A tyrosine on a loop of the target sits buried among side chains from both antibody chains. The target is a KTSC domain-containing protein from Loccivirinae, possibly just one domain of it, and the binder is an antibody Fv.

Target sequence: MVAIGERWKFDSAQVDFTIVSLDEEWAYYRMNWNEVQRQSWLNNPVTEYYIDGYGGSYAKTRYHDPDQICKVRLSSFENGNVVRSE

Starting design: VH: QVQLVQSGAEVKKPGASVKVSCKASGYTFTDDGISWVRQAPGQGIEWMGWIDADDDRTNYAQKVQGRVTMTTDRSTSTAYMDLRSLRSDDTAVYYCARDEFIETFFHIIFTAMAVWGQGTTVTVSS VL: DVVMTQSPLSLPVTLGQPASISCRSSQSVVNSYGDNDLNWFQQRPGQSPRRLIYKASNRSSGVPDRFSGSGSGTDFTLKISRVEAEDVGFYYCMQFSKSPATFGGGTKVEIK

Predicted structure:
């Protein structure tokens, strides 16, 4: 069971995150960036993602705040996509 | 409170055009896309196409290609579907639906048709 | 176009009993990232469709836990563990891996 305040990470990731809230579908979290990583995001906040849908592949550009609240499916904690951080 | 509110019912003659609006609220309109689908009386659901509100890129179903135009007005968070050269078999309830892009810090997940509008009845009869 | 075949077309069920709906696609609906681009929708009488399940197995927000989705590739199942009166209506699967997105023909769930 995932709970507020717990630390988790995406499998194979080097940086963990902290659960800040939950609902029936989502865990809401903030990344635990160190200061060097945080400054790197502040200096270059732009990320380009590639996604599939409706028979196409699309580039999406997003601007990231290293302190932003993100969300991940609760099912990701059950299927091993998200693991506890030691 | 994501909500899609569509324009009212339309009655049209064959050969006319119809433009249905879909006003979005409760999310950042330009982050996501809008699909348009229709459902003829007593029939299943047919996808007509979608528009990405981020860059106005469209992809239309081949069956309606050449007769449909999908647009957005970002200042009013409104999507539009314009269907031309109407035929009696275009009689249907038309829906808009939010094509949601969910971002994690590492990737974006596409979750099609997360929220639907209330529907707009378009009747084409002579 | 990817053909989506649902079975059964009509599903009379007793209140409180389980229900199961099958959806089969004519082509794989797995995208280049390994996700099953398959959603389930509910349409209650007189209402617009409501998404129940996305990407084969993920419940949408506000959907009761009696609804679950499973399957991969070309074969998918929606289950209702205990049917309630409010579950009456049509259920549709949809693939969105290929253009056009295509829906199954629907399954009518009704209380017998």
């Amino acid at each position: 069971m995932v709970a507020i305040g717990e630390r988790w990470k995406f499998d194979s990731a080097q940086v963990d995150f902290t659960i800040v809230s939950l609902d029936e579908e989502w865990a809401y979290y903030r990344m635990n960036w160190n200061e060097v990583q945080r400054q790197s995001w502040l200096n270059n906040p732009v990320t380009e993602y590639y996604i599939d849908g409706y028979g196409g592949s699309y580039a999406k550009t997003r601007y990231h705040d290293p302190d932003q609240i993100c969300k991940v499916r609760l099912s990701s904690f059950e299927n091993g996509n998200v693991v506890r951080s030691e | 409170q994501v909500q899609l509110v569509q324009s009212g019912a339309e009655v049209k003659k064959p050969g006319a055009s119809v433009k249905v609006s879909c006003k979005a609220s409760g999310y950042t309109f330009t982050d996501d896309g809008i699909s348009w689908v229709r459902q003829a009386p007593g029939q299943g659901i047919e996808w007509m196409g979608w528009i990405d509100a981020d860059d106005d890129r469209t992809n239309y179903a081949q069956k309606v290609q050449g007769r449909v135009t999908m647009t957005t007005d970002r200042s009013t968070s409104t999507a539009y579907m314009d269907l031309r050269s109407l035929r009696s078999d275009d009689t249907a309830v038309y829906y808009c639906a939010r094509d949601e892009f969910i971002e994690t810090f590492f990737h974006i997940i596409f979750t099609a048709m997360a929220v639907w509008g209330q529907g707009t009845t378009v009747t084409v009869s002579s | 176009d990817v053909v989506m075949t649902q079975s059964p077309l009509s599903l009379p069920v007793t209140l409180g009993q389980p229900a199961s709906i099958s959806c089969r696609s004519s082509q794989s609906v797995v995208n280049s990232y390994g996700d099953n681009d398959l959603n389930w929708f509910q349409q209650r009488p007189g209402q617009s469709p409501r998404r129940l399940i996305y990407k084969a197995s993920n419940r949408s927000s506000g959907v009761p836990d009696r609804f679950s989705g499973s399957g991969s590739g070309t074969d998918f199942t929606l289950k209702i563990s205990r049917v309630e009166a409010e579950d009456v209506g049509f259920y549709y699967c949809m693939q969105f891996s290929k253009s056009p997105a295509t829906f199954g023909g629907g399954t009518k769930v009704e209380i017998k």

Every structure and every effect on binding here comes from a model's predictions, not from measurement. Numbering is sequential along each chain. Binder residues are marked heavy or light, and unmarked residues belong to the target.

That tyrosine is Y54. Heavy W47, W50 and F110 and light F96 pack around it, while heavy S35 and D99 hydrogen-bond to it. Nearby, heavy D52 and D54 form salt bridges with the basic patch of K60 and R62, and the long CDR-H3 reaches a hydrophobic surface around F10, M31 and W33. Each variant is compared with the baseline, the best design so far.

Heavy N59F, I108W and A112R together make a far poorer predicted binder. In the baseline, heavy N59 hydrogen-bonds to the Y54 backbone, heavy I108 lies against Y49, I51, K60 and R62, and heavy A112 grazes Y54. The variant cannot be placed reliably on the target. All three side chains grow, so crowding is plausible, but no single mutation can be blamed.

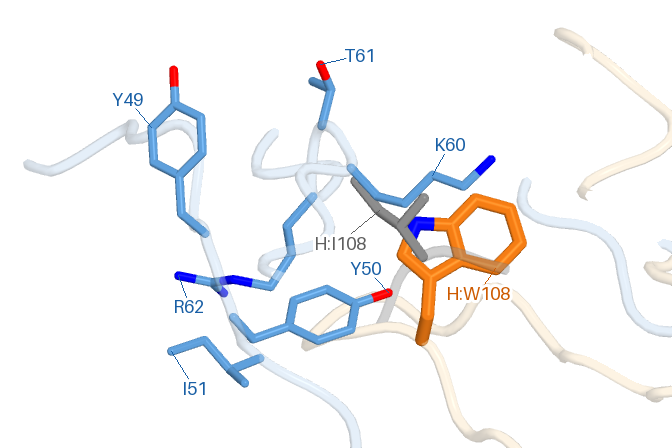
Heavy I108W is shown near target Y49, I51, K60 and R62, with the old side chain gray, the new one orange and the target blue. Only one of the repeated predictions is pictured each time, with dashes for its possible hydrogen bonds; the discussion ignores those that don't recur across predictions.

Light S97L, in CDR-L3, leaves predicted binding about the same. Either residue hydrogen-bonds to G55 backbone to backbone, a contact that needs no particular side chain. The baseline stays.

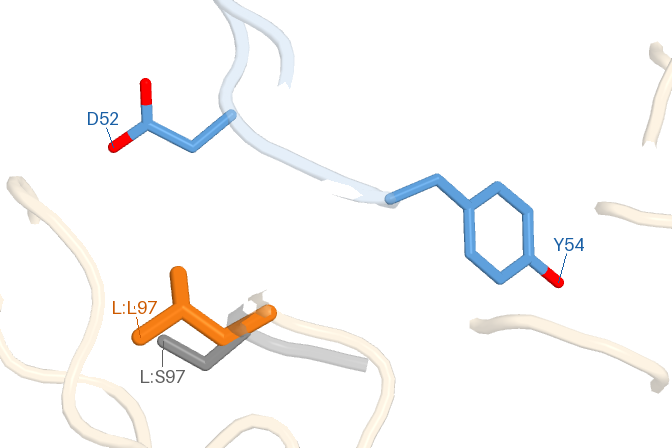
Light S97L is shown with target D52 and Y54.

With heavy H107Y, in CDR-H3, the modelled interaction gets stronger. Both rings only brush Y49, so direct contact does not explain the gain. The neighbors shift, however: heavy E103 trades its R62 salt bridge for hydrogen bonds to Y49 and H64, and heavy T104 moves from F10 to K71. Tyrosine may act by reseating the loop. This variant becomes the baseline.

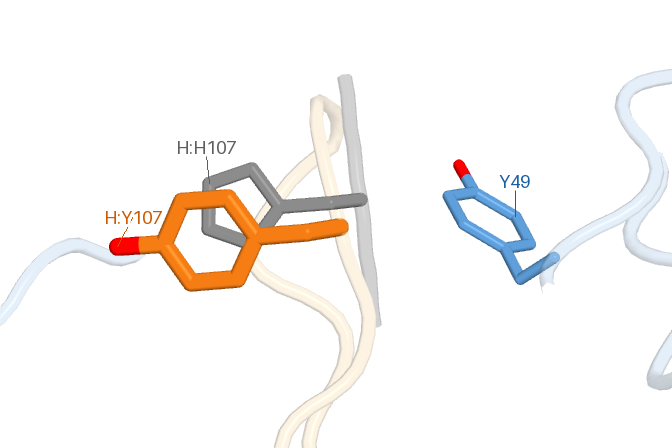
Heavy H107Y is shown beside target Y49.

Heavy E103D with light D37E and S61F is predicted to strengthen binding greatly. The shorter heavy D103 lets go of Y49 but still touches R62 and hydrogen-bonds to H64. Light E37, like the aspartate before it, hardly reaches the target. Light F61, in CDR-L2, gives up serine's hydrogen bonds to E25 and rests against E24 and E25. Elsewhere, heavy E100 gains a salt bridge with R73. This variant alone cannot divide the credit, and all three mutations carry forward.

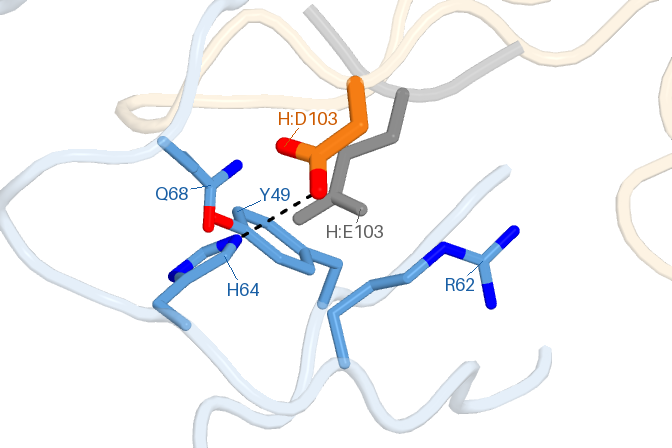
Heavy E103D is shown among target Y49, R62, H64 and Q68.

Heavy D54E, in CDR-H2, is computed to be roughly neutral. The longer acid keeps the salt bridges to K60 and R62 and adds a hydrogen bond to the T61 backbone. Either length seems to serve, and the baseline keeps aspartate.

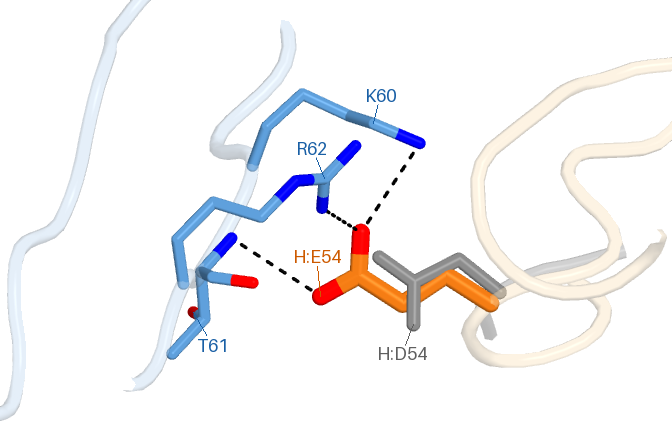
Heavy D54E is shown with target K60, T61 and R62.

Heavy E100L, D103G and T104A are predicted to destabilize the complex severely. Leucine cannot keep the R73 salt bridge, glycine loses R62 and H64, and alanine leaves F10 and the backbone hydrogen bond to Y29. Glycine may also loosen CDR-H3, though these effects cannot be separated.

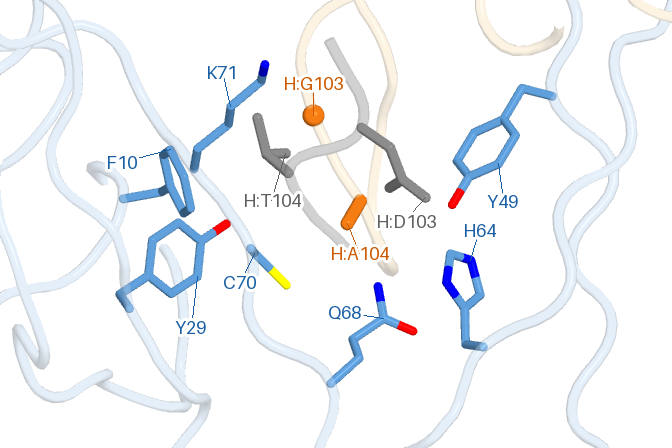
Heavy D103G and T104A are shown near target F10, Y29 and H64.

Light K98Q makes no appreciable difference to predicted binding. Lysine and glutamine both skim Y54 and G55, so the charge probably has little to do here. The mutation is not kept.

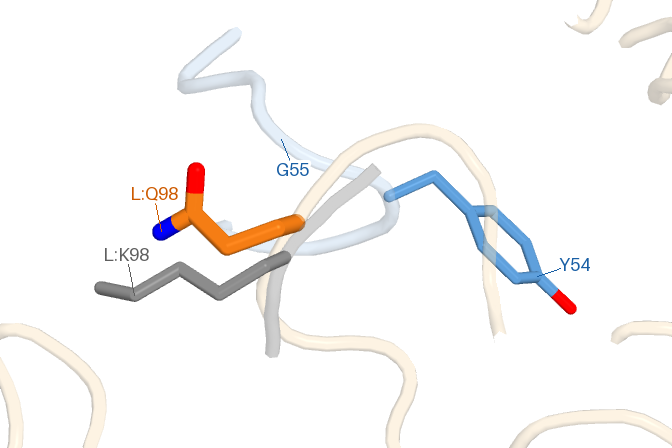
Light K98Q is shown near target Y54 and G55.

Heavy R57K and Y107S with light N31R give a comparable predicted binder, and the baseline stands. Heavy K57 lies against Y58 as arginine does. Heavy S107 loses the F10 contact that tyrosine makes in this baseline, while light R31 adds a salt bridge to the target's D52, already within reach of asparagine. Gains and losses may cancel, so a new salt bridge does not guarantee a better design.

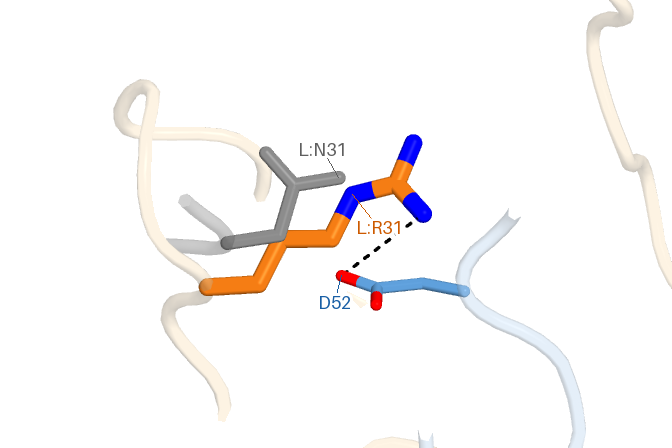
Light N31R is shown beside target D52.

With heavy D54N, the modelled interaction gets much weaker. Asparagine is about the size of aspartate but uncharged: both salt bridges disappear, leaving only a glancing contact with K60. Heavy D103 pairs with R62 and abandons H64. Since glutamate is tolerated, negative charge appears to matter more than length at heavy 54.

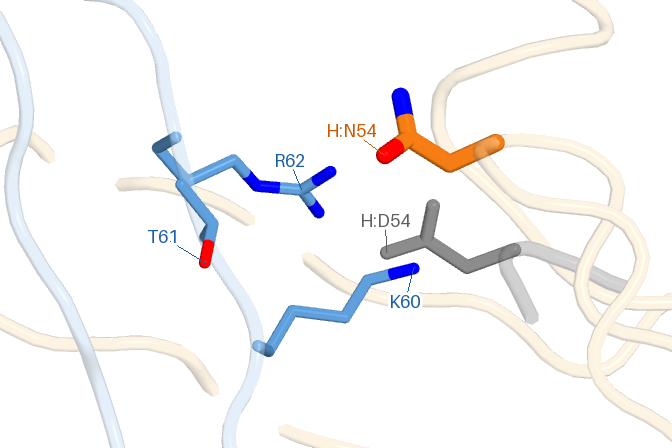
Heavy D54N is shown with target K60, T61 and R62.

The combination of heavy F105A, heavy F106A and light S32N is computed to be strongly unfavorable. Heavy F105 nestles among M31, W33, W41, H64, P66, Q68 and C70, and of these alanine retains only M31. Heavy A106 loses F10, A13, M31 and W33. Light N32 preserves serine's hydrogen bonds to the target's D52, so lost hydrophobic burial is the likelier cause.

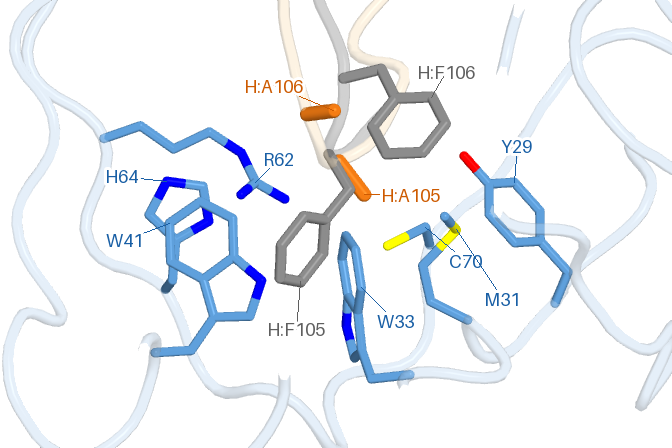
Heavy F105A and F106A are shown near target M31, W33, W41 and H64.

Heavy S35I, W50Y and T104L are predicted to weaken binding drastically. In the baseline, heavy S35 hydrogen-bonds to Y54, heavy W50 covers Y54 and Y58, and heavy T104 touches F10 and Y29. The variant has no dependable bound structure to inspect. Isoleucine lacks serine's hydroxyl and may crowd the pocket for Y54, but that remains a guess.

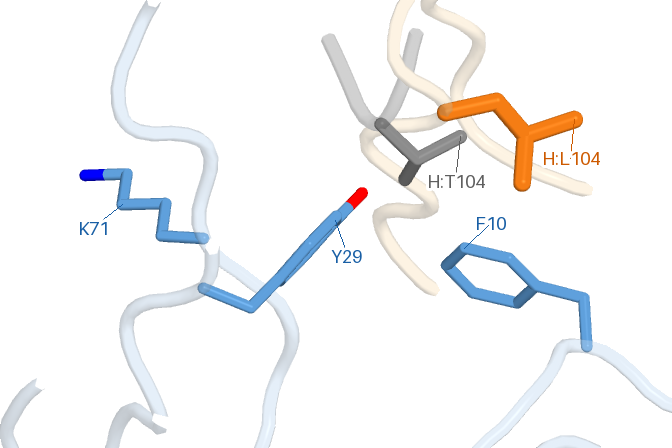
Heavy T104L is shown near target F10, Y29 and K71.

Heavy F110L yields a much poorer predicted binder. Phenylalanine spans I51 and Y54, whereas leucine reaches only Y54, and contacts with R62, H64 and P66 are lost elsewhere. Being hydrophobic is apparently not enough: the broad ring may both fill this space and support CDR-H3.

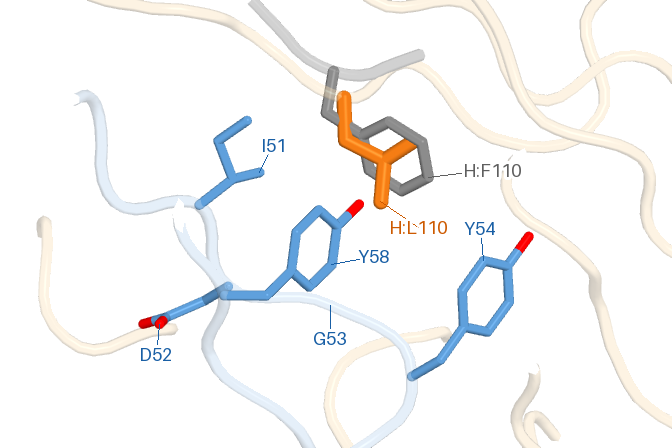
Heavy F110L is shown with target I51, G53, Y54 and Y58.

Heavy F106Y with light S32T and Y33H leaves the modelled interaction essentially level. Heavy Y106 keeps F10, A13 and M31, drops W33 and hydrogen-bonds to the V15 backbone. Light T32 binds the target's D52 as serine does, while light H33 loses tyrosine's hydrogen bond and packing at Y50. These changes may offset one another, and none is kept.

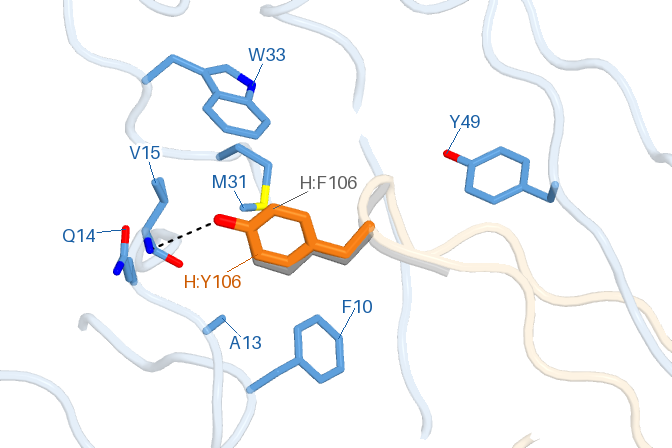
Heavy F106Y is shown with target F10, A13, V15, M31 and W33.

The reversion light F61S is predicted to weaken binding. Serine still touches E25 but no longer covers E24. This isolates one of the earlier three mutations and suggests that phenylalanine contributes, perhaps by lying across the nonpolar stems of both glutamates.

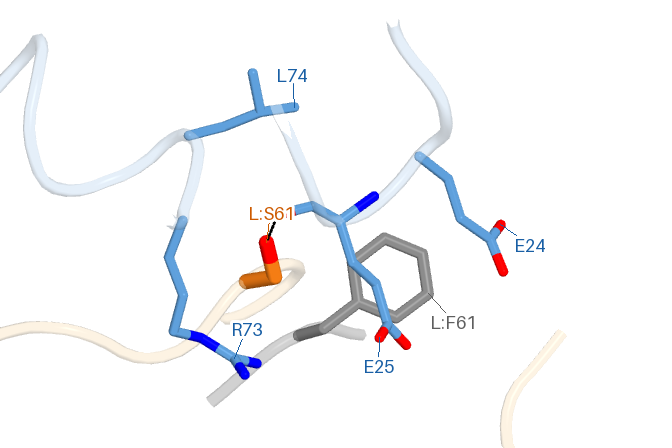
Light F61S is shown beside target E24 and E25.

Combining light F61S, S97L and K98Q is also computed to be unfavorable. Light S61 now hydrogen-bonds to E24 and E25, light L97 makes backbone bonds to Y54 and G55, and light Q98 remains peripheral. The latter two mutations are neutral on their own, so losing the ring probably accounts for the decline, despite the added hydrogen bonds.

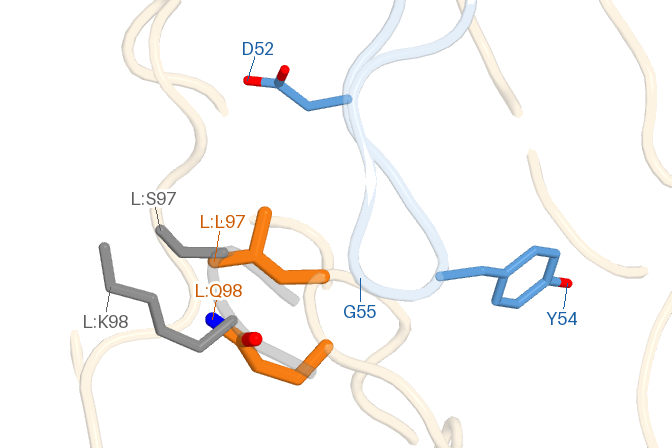
Light S97L and K98Q are shown near target D52, Y54 and G55.

Heavy F106M is predicted to stabilize the complex. Methionine retains F10 and M31 but gives up A13 and W33, and heavy R98 comes close to the like-charged R73. The contacts offer no clear explanation, although a flexible side chain may fit this surface more easily than a rigid ring. This variant becomes the baseline.

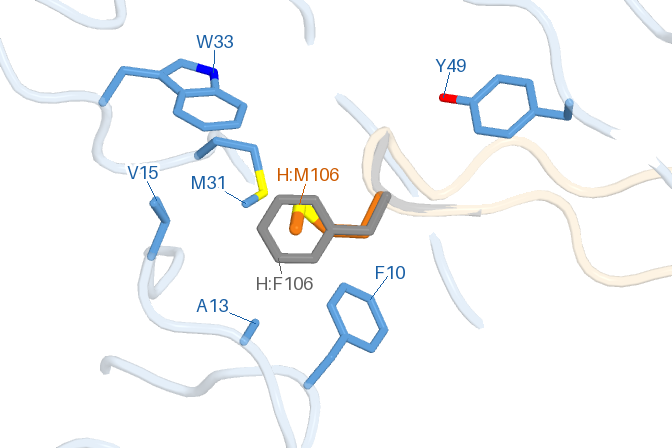
Heavy F106M is shown with target F10, A13, M31 and W33.

With heavy W50M and light Y33W and F61V, the modelled interaction gets weaker. Heavy M50 still contacts Y54 and Y58. Light W33 loses tyrosine's hold on Y50, and light V61 reaches E25 but not E24. The latter echoes the serine reversion, but any of the three could contribute.

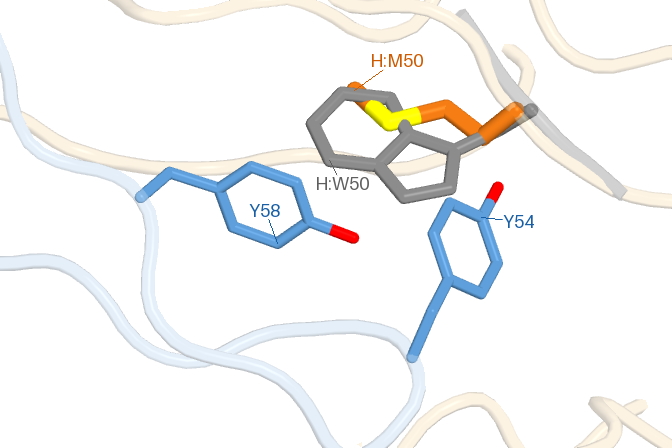
Heavy W50M is shown with target Y54 and Y58.

The best design carries heavy E103D, F106M and H107Y and light D37E and S61F. It is a far better predicted binder than the start, with a confidently modelled interface.

Final design: VH: QVQLVQSGAEVKKPGASVKVSCKASGYTFTDDGISWVRQAPGQGIEWMGWIDADDDRTNYAQKVQGRVTMTTDRSTSTAYMDLRSLRSDDTAVYYCARDEFIDTFMYIIFTAMAVWGQGTTVTVSS VL: DVVMTQSPLSLPVTLGQPASISCRSSQSVVNSYGDNELNWFQQRPGQSPRRLIYKASNRSFGVPDRFSGSGSGTDFTLKISRVEAEDVGFYYCMQFSKSPATFGGGTKVEIK

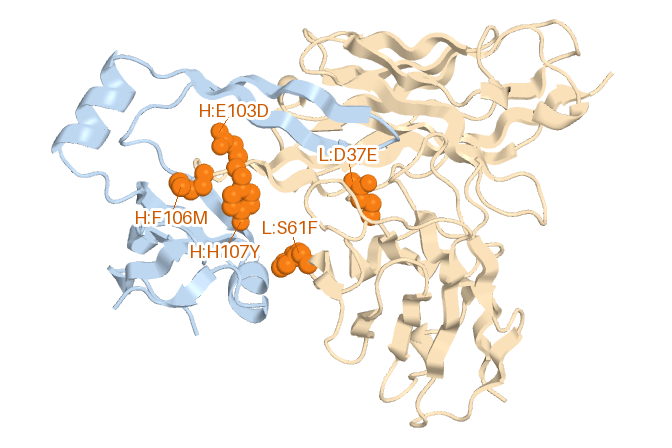
The whole final complex is shown with the target pale blue, the binder pale orange and the side chains that differ from the start as orange spheres.

The predictions favor a snug, largely aromatic pocket around Y54, with phenylalanine at heavy 110 reaching across to I51. They favor an acid of either length at heavy 54, facing K60 and R62, and phenylalanine at light 61, covering E24 and E25. Methionine is preferred at heavy 106, against F10 and M31, and tyrosine over histidine at heavy 107. Evidence from combined mutations also supports keeping the large ring at heavy 105 and the polar residues at heavy 100, 103 and 104. Light 97 and 98 tolerate the changes tried. The models argue against neutralizing heavy 54, shrinking heavy 110 or light 61, stripping the hydrophobic tip of CDR-H3, and enlarging several side chains at once around Y54.